# Mutational analysis of a minibinder against ElaA

The target was the bacterial protein ElaA.

Target sequence: MITWQCLAFNQLNTLQLYQMMMLREEVFVVEQNCPYQDADGKDLQAKHVMAYQDGELVAYARIYTSEPLSAHIGRVVTKASARGKGLGQQLMQQAISQCQQHWPNANIHISAQRYLEDFYQGLGFVICSEPYLEDNIPHIGMEIRAND

Starting binder sequence: MSEEEENEELAEEQVRELKRLRREGKIGPVSERSLRYIERWLEAAEEEGFEGTRAYAFLRVLREAVREELAQ

In silico complex, binder last:
């Protein structure tokens, strides 16, 4: 059974913060060998979408807003042992729902790795930018527009 | 007691608990990579002006504990 939480940074307890940091390090720094700075100053203002299974953090995404008002989902990770069972789709559905709950008038933006474009289109994202490189990996901006 | 002193006491207690969990094998070991990651979190918090938060106090105390562990 998977338990979902969406917590502001100051609501995280110590173990949750530690588990979040370690999962992000393991996936982005170790597995993906991405040299970019994972801790970018947005975490303390953000909300943290977390999935727990048997006391273990198995999926995580970060959501936050920027000016002019826009919601962002990023740092999307699943634990390697939990992959291949629809958890990534569930995670994104939770993150989208939380963005809509907290910021109902904001478009929801992602910077998507291009090989995942079809996955995100299936969740309702549409392309909203030209392609670009981020850490030498092809990306594209995608969004879900608010209902206006 | 000031809010800052309360945050420091809580952070010390929290880090002791993490050390215990690590000794018991319930969480994984730390490395030089972990330390650099914690330092980047601290730098980001300082740039955004979050030095007065519980999370910042925790990260500071955690950084020092990890430094000591790696120096052994």
């Amino acid at each position: 059974m998977i338990t979902w939480q969406c917590l502001a940074f100051n609501q995280l307890n110590t173990l949750q913060l530690y588990q979040m940091m370690m999962l992000r390090e393991e996936v982005f720094v170790v597995e993906q060998n991405c040299p970019y700075q994972d801790a970018d100053g947005k975490d303390l203002q953000a909300k943290h979408v977390m999935a727990y299974q048997d006391g273990e953090l198995v999926a995580y995404a970060r959501i936050y807003t920027s000016e002019p008002l826009s919601a962002h989902i990023g740092r999307v990770v699943t634990k390697a042992s939990a992959r291949g069972k629809g958890l990534g789709q569930q995670l994104m559905q939770q993150a989208i729902s939380q963005c809509q709950q907290h910021w109902p008038n904001a478009n929801i933006h992602i910077s998507a790795q291009r090989y995942l474009e079809d996955f995100y289109q299936g969740l309702g994202f549409v392309i909203c930018s030209e392609p670009y490189l981020e850490d030498n990996i092809p990306h594209i901006g995608m969004e879900i527009r608010a209902n206006d | 007691m000031s809010e800052e002193e309360e945050n420091e006491e809580l952070a010390e207690e929290q880090v002791r608990e993490l050390k215990r969990l690590r000794r018991e094998g319930k969480i994984g070991p730390v490395s030089e990579r972990s330390l650099r990651y914690i330092e980047r979190w601290l730098e980001a918090a300082e740039e955004e002006g979050f030095e007065g938060t519980r999370a910042y106090a925790f990260l500071r105390v955690l950084r020092e504990a990890v430094r000591e562990e790696l120096a052994q």

Every structure and every effect on binding described here was predicted by computation, not measured.

## 1. Leu21 to Met, Trp41 to Gln

Mutating binder Leu21 to Met in helix 1 and Trp41 to Gln in helix 2 lowered predicted affinity relative to the starting design, which remained the baseline. Neither design could be placed reliably on the target, so no contacts explained the decline.

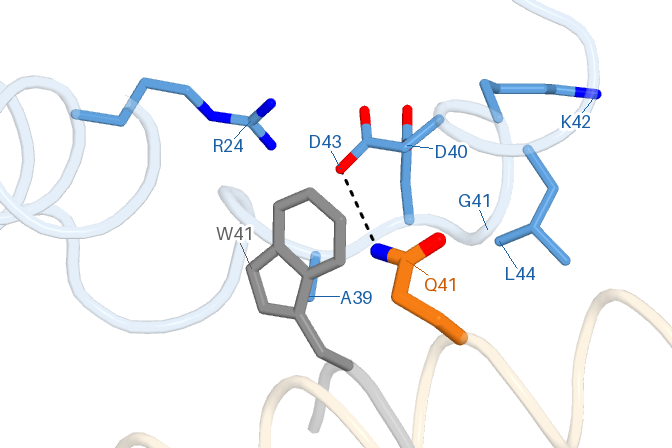
Trp41 to Gln, with the old side chain in gray, the new one in orange, and target residues including Arg24, Ala39, Asp43 and Leu44 in blue. Each close-up shows one of several predicted models, with close polar atoms joined by dashes; the text follows the consensus of the predictions, so the two can differ.

## 2. Trp41 to Arg

The variant carrying binder Trp41 to Arg underperformed the baseline in silico. It exchanged an aromatic ring system for a flexible, positively charged side chain, and its binding mode remained unresolved.

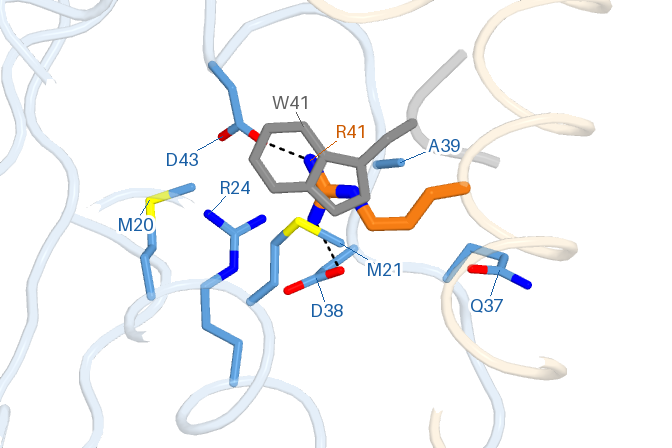
Trp41 to Arg, with target Met20, Met21, Arg24 and Asp43.

## 3. Leu59 to Phe

Changing Leu59 to Phe in binder helix 3 made binding less likely, by the model. The larger hydrophobic side chain yielded no dependable complex to interpret, and the starting design was kept.

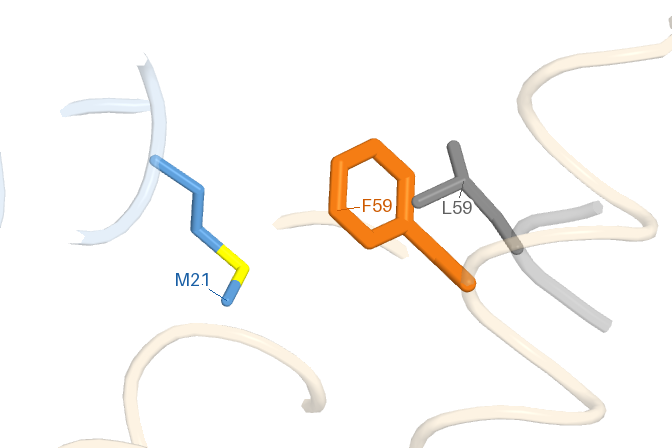
Leu59 to Phe, with target Met21.

## 4. Trp41 to Phe, Phe50 to Trp

With binder Trp41 to Phe and Phe50 to Trp, predicted affinity rose, and this variant became the baseline. A well-defined complex emerged. Phe41 nestled against target Phe9, Met20, Met21, Ala39 and Asp43, while Trp50, in a loop, rested on target Leu44. A phenyl ring may fit this largely nonpolar pocket better than bulkier Trp or polar Gln and Arg, although neither mutation was tested alone.

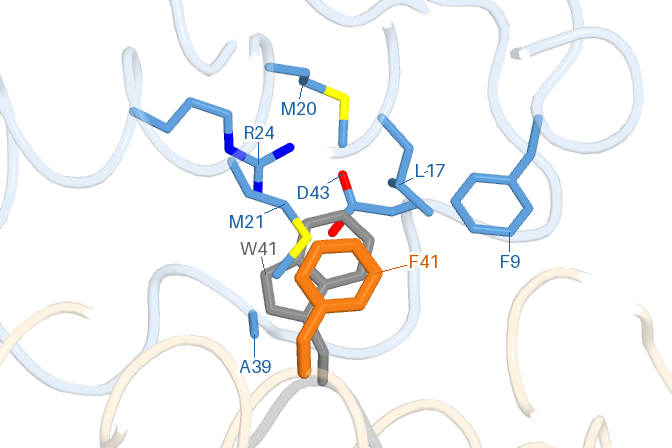
Trp41 to Phe, with target Phe9, Met20, Met21, Ala39 and Asp43.

## 5. Ile27 to Ala, Ala45 to Met, Ala55 to Gln

Combining binder Ile27 to Ala, Ala45 to Met and Ala55 to Gln left predicted affinity essentially unchanged, and the baseline stood. Loop residue Ala27 only grazed target Tyr18, against which Ile had packed. Met45 in helix 2 reached target Phe9 and Leu44. Gln55 in helix 3 kept the contact with target Phe9, adding Leu17 and a hydrogen bond to the Leu12 backbone. Among other shifts, binder Ser34 gained a hydrogen bond to target Glu25, and binder Phe58 lost target Leu17. Gains and losses may have cancelled.

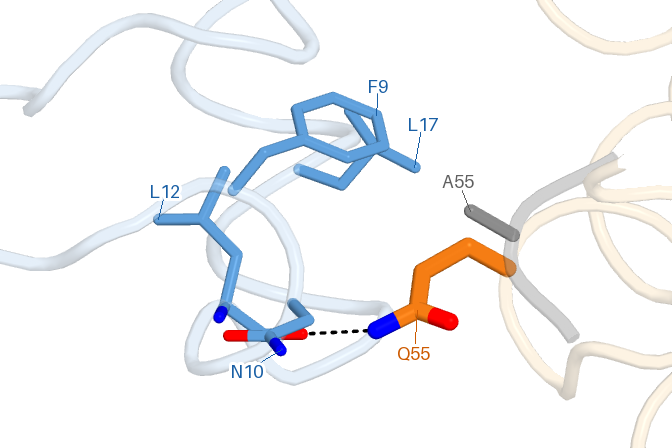
Ala55 to Gln, with target Phe9, Asn10, Leu12 and Leu17.

## 6. Ile27 to Val, Leu62 to Lys

The variant with binder Ile27 to Val and Leu62 to Lys was expected to be a much weaker binder and was discarded. Both original residues had leaned on target Tyr18, and the variant had no reliable placement. Putting a charge at a hydrophobic contact in helix 3 was a plausible cause, though the shorter loop side chain may have contributed.

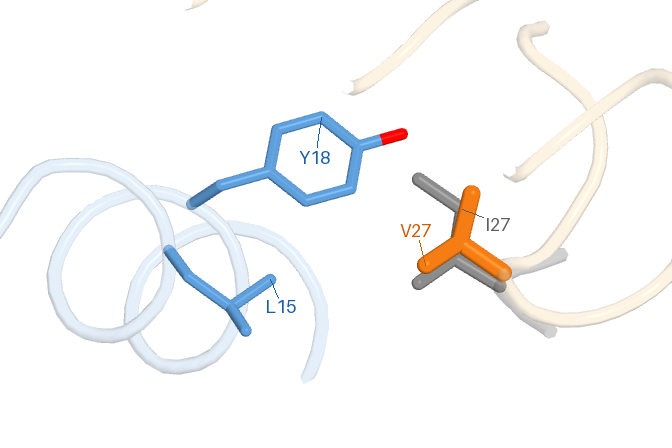
Ile27 to Val, with the variant laid onto the earlier design's pose beside target Leu15 and Tyr18.

## 7. Gly28 to Pro

Binder Gly28 to Pro reduced predicted affinity, leaving the baseline in place. The loop glycine had only brushed target Tyr18, so lost packing hardly explained why the complex became uncertain. Proline restricts the backbone and may have favored an unsuitable loop shape in this sequence.

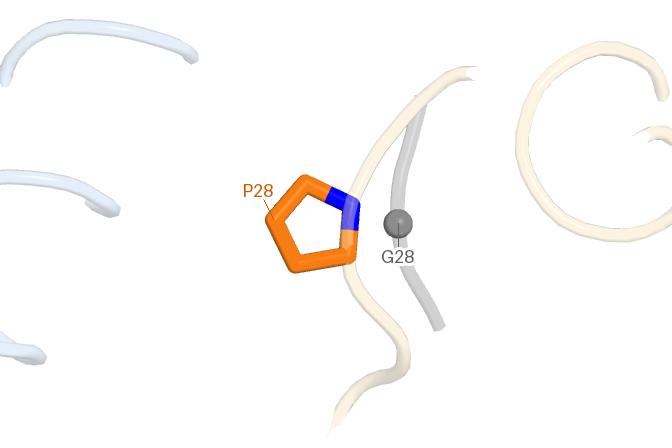
Gly28 to Pro, with no target residue near enough to be drawn.

## 8. Ser31 to Val, Arg33 to Pro, Phe58 to Arg

Together, binder Ser31 to Val, Arg33 to Pro and Phe58 to Arg made binding far less likely, by the model, and were dropped. Loop residue Ser31 had skimmed target Glu25, Arg33 had met target Val29, and Phe58 in helix 3 had covered target Thr14 and Leu17. No clear binding mode survived. Proline could have distorted helix 2, and Arg was probably a poor substitute for a nonpolar ring, but these effects were not separated.

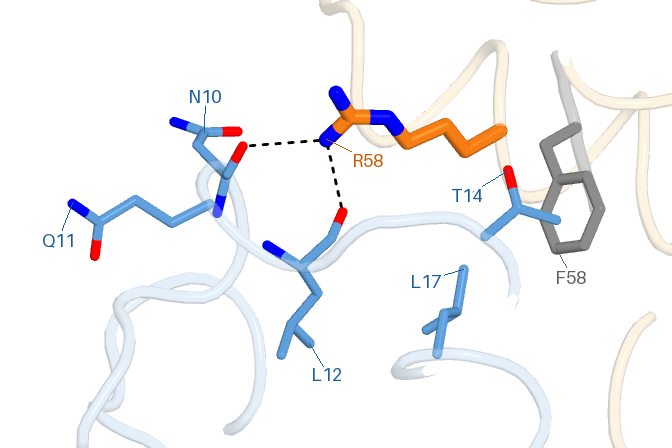
Phe58 to Arg, with target Asn10, Leu12, Thr14 and Leu17.

## 9. Arg22 to Gln, Glu48 to Met

After mutation of binder Arg22 to Gln and Glu48 to Met, predicted affinity fell, and neither was retained. Arg22 in helix 1 had hydrogen-bonded to target Tyr18, and Glu48 in helix 2 had lain against target Gly41. The variant's position on the target was uncertain, leaving the responsible mutation unknown.

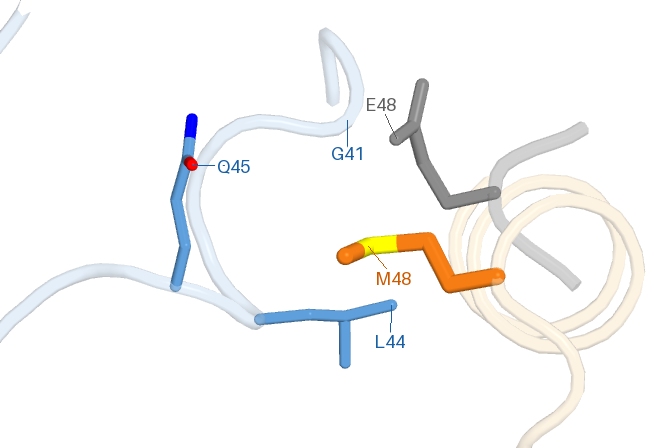
Glu48 to Met, with target Gly41, Leu44 and Gln45.

## 10. Ala45 to Met

On its own, binder Ala45 to Met outperformed the baseline in silico and was carried forward. Ala had scarcely reached target Leu44, whereas Met packed against both Leu44 and Phe9. The long, flexible, nonpolar side chain probably filled space beside the pocket holding binder Phe41. This suggested that the accompanying mutations in variant 5 had offset its benefit there.

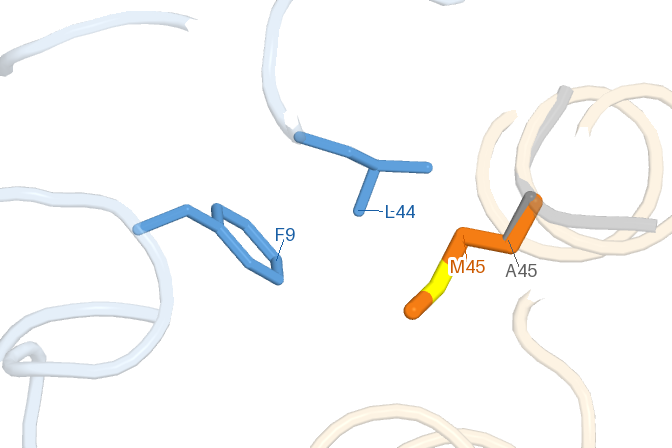
Ala45 to Met, with target Phe9 and Leu44.

## 11. Leu18 to Tyr, Tyr37 to Val, Phe58 to Leu

With binder Leu18 to Tyr, Tyr37 to Val and Phe58 to Leu, predicted affinity fell sharply, and variant 10 remained the baseline. Leu18 in helix 1 had contacted target Tyr18. Tyr37 in helix 2 had lain across target Met21, Glu25 and Asp38, hydrogen-bonding to the last. Val offers neither that reach nor a hydroxyl, and Leu58 has less surface for target Thr14 and Leu17. Any of the mutations could have caused the loss of a defined complex.

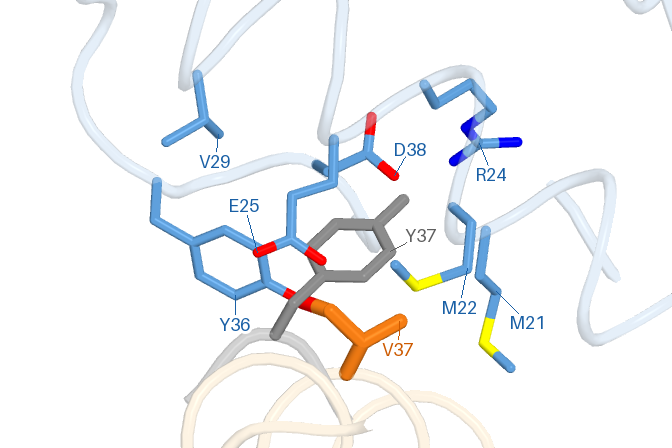
Tyr37 to Val, with target Met21, Arg24, Glu25 and Asp38.

## 12. Leu21 to Ala, Ile38 to Trp, Phe58 to Ala

The variant combining binder Leu21 to Ala, Ile38 to Trp and Phe58 to Ala greatly underperformed in silico and was set aside. Leu21 and Ile38 had made only marginal contact with target Leu15 and Met21, respectively. No trustworthy complex was obtained, perhaps because Ala58 left target Thr14 and Leu17 uncovered, or because Trp38 crowded its surroundings on helix 2.

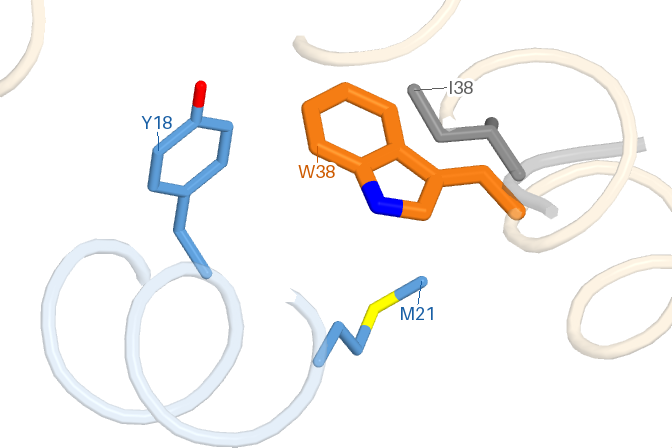
Ile38 to Trp, with target Tyr18 and Met21.

## 13. Leu21 to Tyr, Tyr37 to Trp

Binder Leu21 to Tyr with Tyr37 to Trp was expected to give a far weaker binder, so the baseline was unchanged. Leu21 had been peripheral, near target Leu15, whereas Tyr37 had engaged target Met21, Glu25 and Asp38. The variant could not be positioned with confidence. Trp is larger and lacks the phenolic hydroxyl, so aromatic character alone may not suffice at position 37, although Tyr21 could also have been responsible.

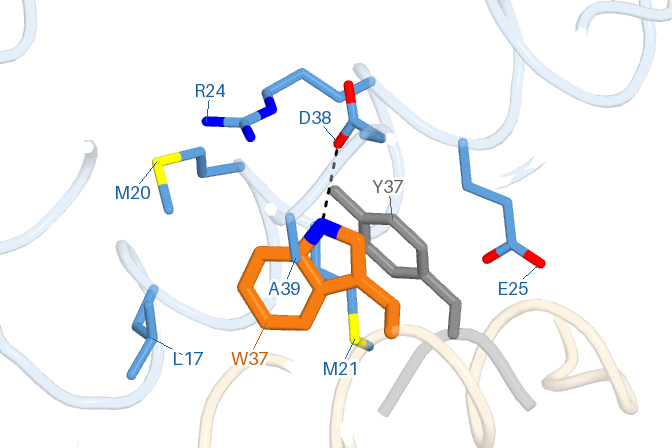
Tyr37 to Trp, with target Met21, Arg24, Glu25 and Asp38.

## 14. Gln14 to Asp, Trp50 to Phe, Ala55 to Gln

Binder Gln14 to Asp, Trp50 to Phe and Ala55 to Gln together raised predicted affinity, establishing a new baseline. Asp14 in helix 1 kept the contact with target Thr14 and added a hydrogen bond to it. The restored Phe50 touched target Phe9 as well as Leu44. Where Ala55 had met only target Phe9, Gln also reached Leu17 and hydrogen-bonded to the Leu12 backbone, an interaction suited to its amide.

Elsewhere, binder Ser34 gained hydrogen bonds to target Glu25, and binder Phe58 exchanged target Leu17 for Tyr18. The added polar contacts may have helped, but no single mutation could be credited.

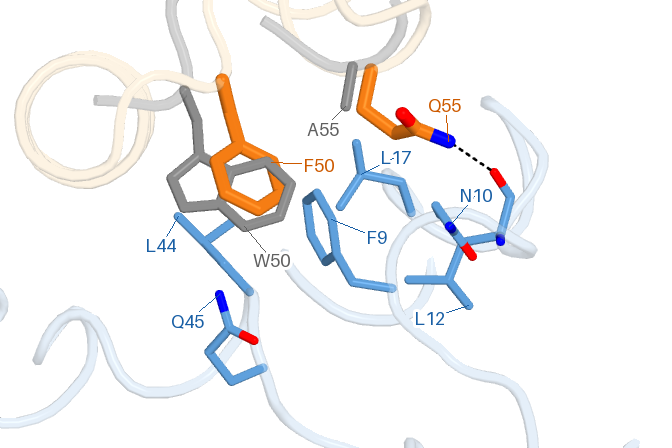
Ala55 to Gln and Trp50 to Phe, with target Phe9, Leu12, Leu17 and Leu44.

## 15. Glu9 to Ala

Binder Glu9 to Ala performed about as well as the baseline in silico and was not adopted. Neither side chain at this helix 1 position made persistent contact with the target, consistent with the neutral result.

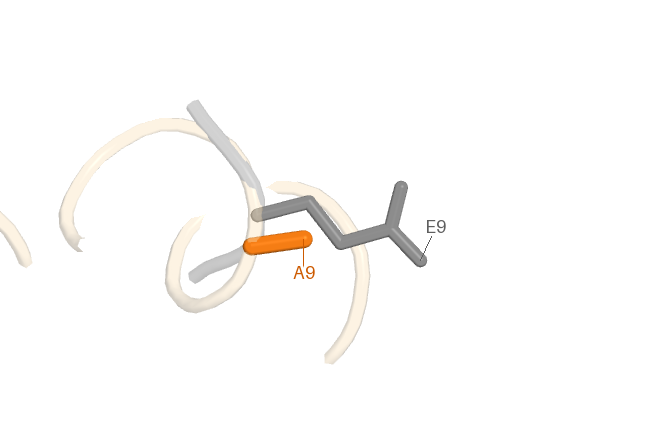
Glu9 to Ala, with no target residue close enough to be shown.

## 16. Ile27 to Ala, Gly28 to Pro, Arg54 to Pro

The variant with binder Ile27 to Ala, Gly28 to Pro and Arg54 to Pro was expected to be a stronger binder and became the baseline. Ala27 gave up most of its contact with target Tyr18. However, Pro28 settled against target Tyr18 and Met22 and hydrogen-bonded to Tyr18 through its backbone, where Gly had made no lasting contact. Pro54 in helix 3 lost a faint contact with target Thr14.

Binder Val30, Ser34 and Phe58 gained packing against target Tyr18, Met22 and Leu17, respectively, while binder Arg22 lost its hydrogen bond to Tyr18. Because Pro28 alone had lowered predicted affinity in variant 7, its effect appeared to depend on context. The smaller neighbor at position 27 may have let the loop rearrange, though other positions also differed.

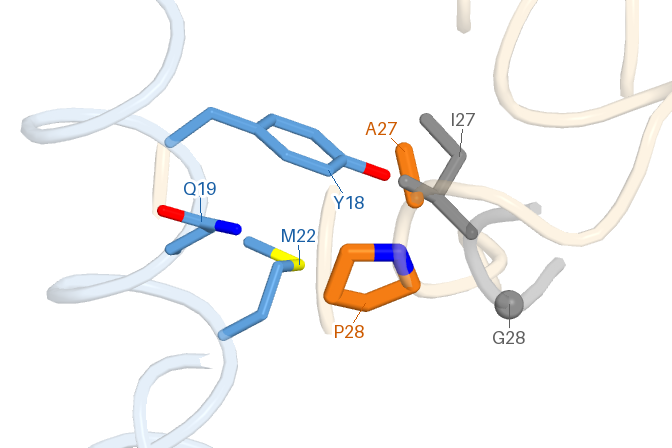
Gly28 to Pro and Ile27 to Ala, with the old binder laid onto the new pose beside target Tyr18, Gln19 and Met22.

## 17. Asp14 to Phe, Tyr37 to Arg, Phe58 to Ala

Mutating binder Asp14 to Phe, Tyr37 to Arg and Phe58 to Ala caused a steep fall in predicted affinity, and the variant was rejected. Asp14 had contacted target Thr14. Tyr37 had spanned target Met21, Glu25, Val29 and Asp38, hydrogen-bonding to Arg24 and Asp38, and Phe58 had covered target Thr14, Leu17 and Tyr18. Removing both rings, and placing a positive charge near target Arg24, plausibly explained why no reliable complex remained.

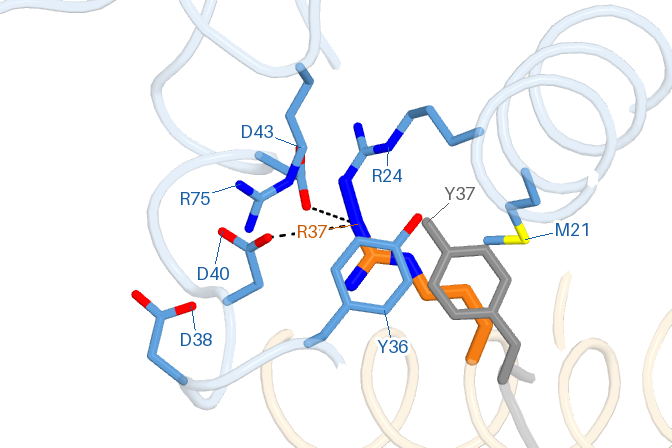
Tyr37 to Arg, with target Met21, Arg24, Tyr36 and Asp38.

## Final design and target preferences

Variant 16 was the best design and far outperformed the starting sequence in silico, with a confidently predicted interface. It carried Gln14 to Asp, Ile27 to Ala, Gly28 to Pro, Trp41 to Phe, Ala45 to Met, Arg54 to Pro and Ala55 to Gln.

Final binder sequence: MSEEEENEELAEEDVRELKRLRREGKAPPVSERSLRYIERFLEAMEEEGFEGTPQYAFLRVLREAVREELAQ

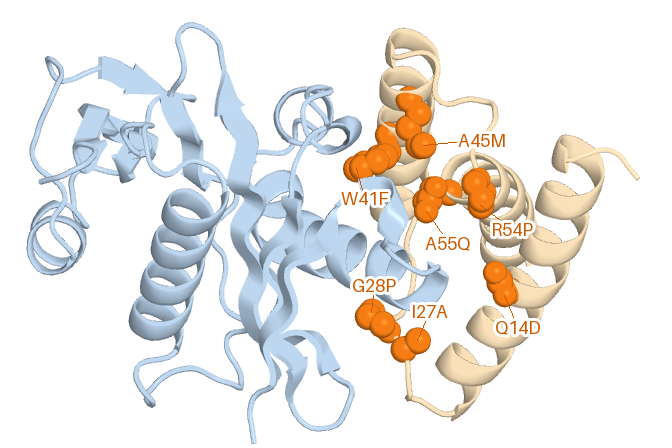
The whole final complex, with the target in pale blue, the binder in pale orange and side chains that differ from the start as orange spheres.

The predictions favored a hydrophobic contact surface built on binder helices 2 and 3. Phe suited position 41, in the pocket lined by target Phe9, Met20 and Met21. A long nonpolar side chain suited position 45, beside target Phe9 and Leu44, where Met gave the only gain traced to a single mutation. Binder Phe58 and Leu59 covered target Leu17, while binder Leu18, Pro28, Val30, Phe58 and Leu62 surrounded target Tyr18.

The favored designs also supplied matched polar groups: binder Tyr37 for target Arg24 and Asp38, Ser34 for target Glu25, and Gln55 for the target backbone at Asn10 and Leu12.

The predictions disfavored Gln or Arg at binder position 41 and, strongly, every variant that replaced Tyr37 or Phe58 or put Lys at position 62, although all of these except Arg41 came with other mutations. Proline at binder position 28 was favored only in combination, so that loop is best evaluated together with the surrounding sequence.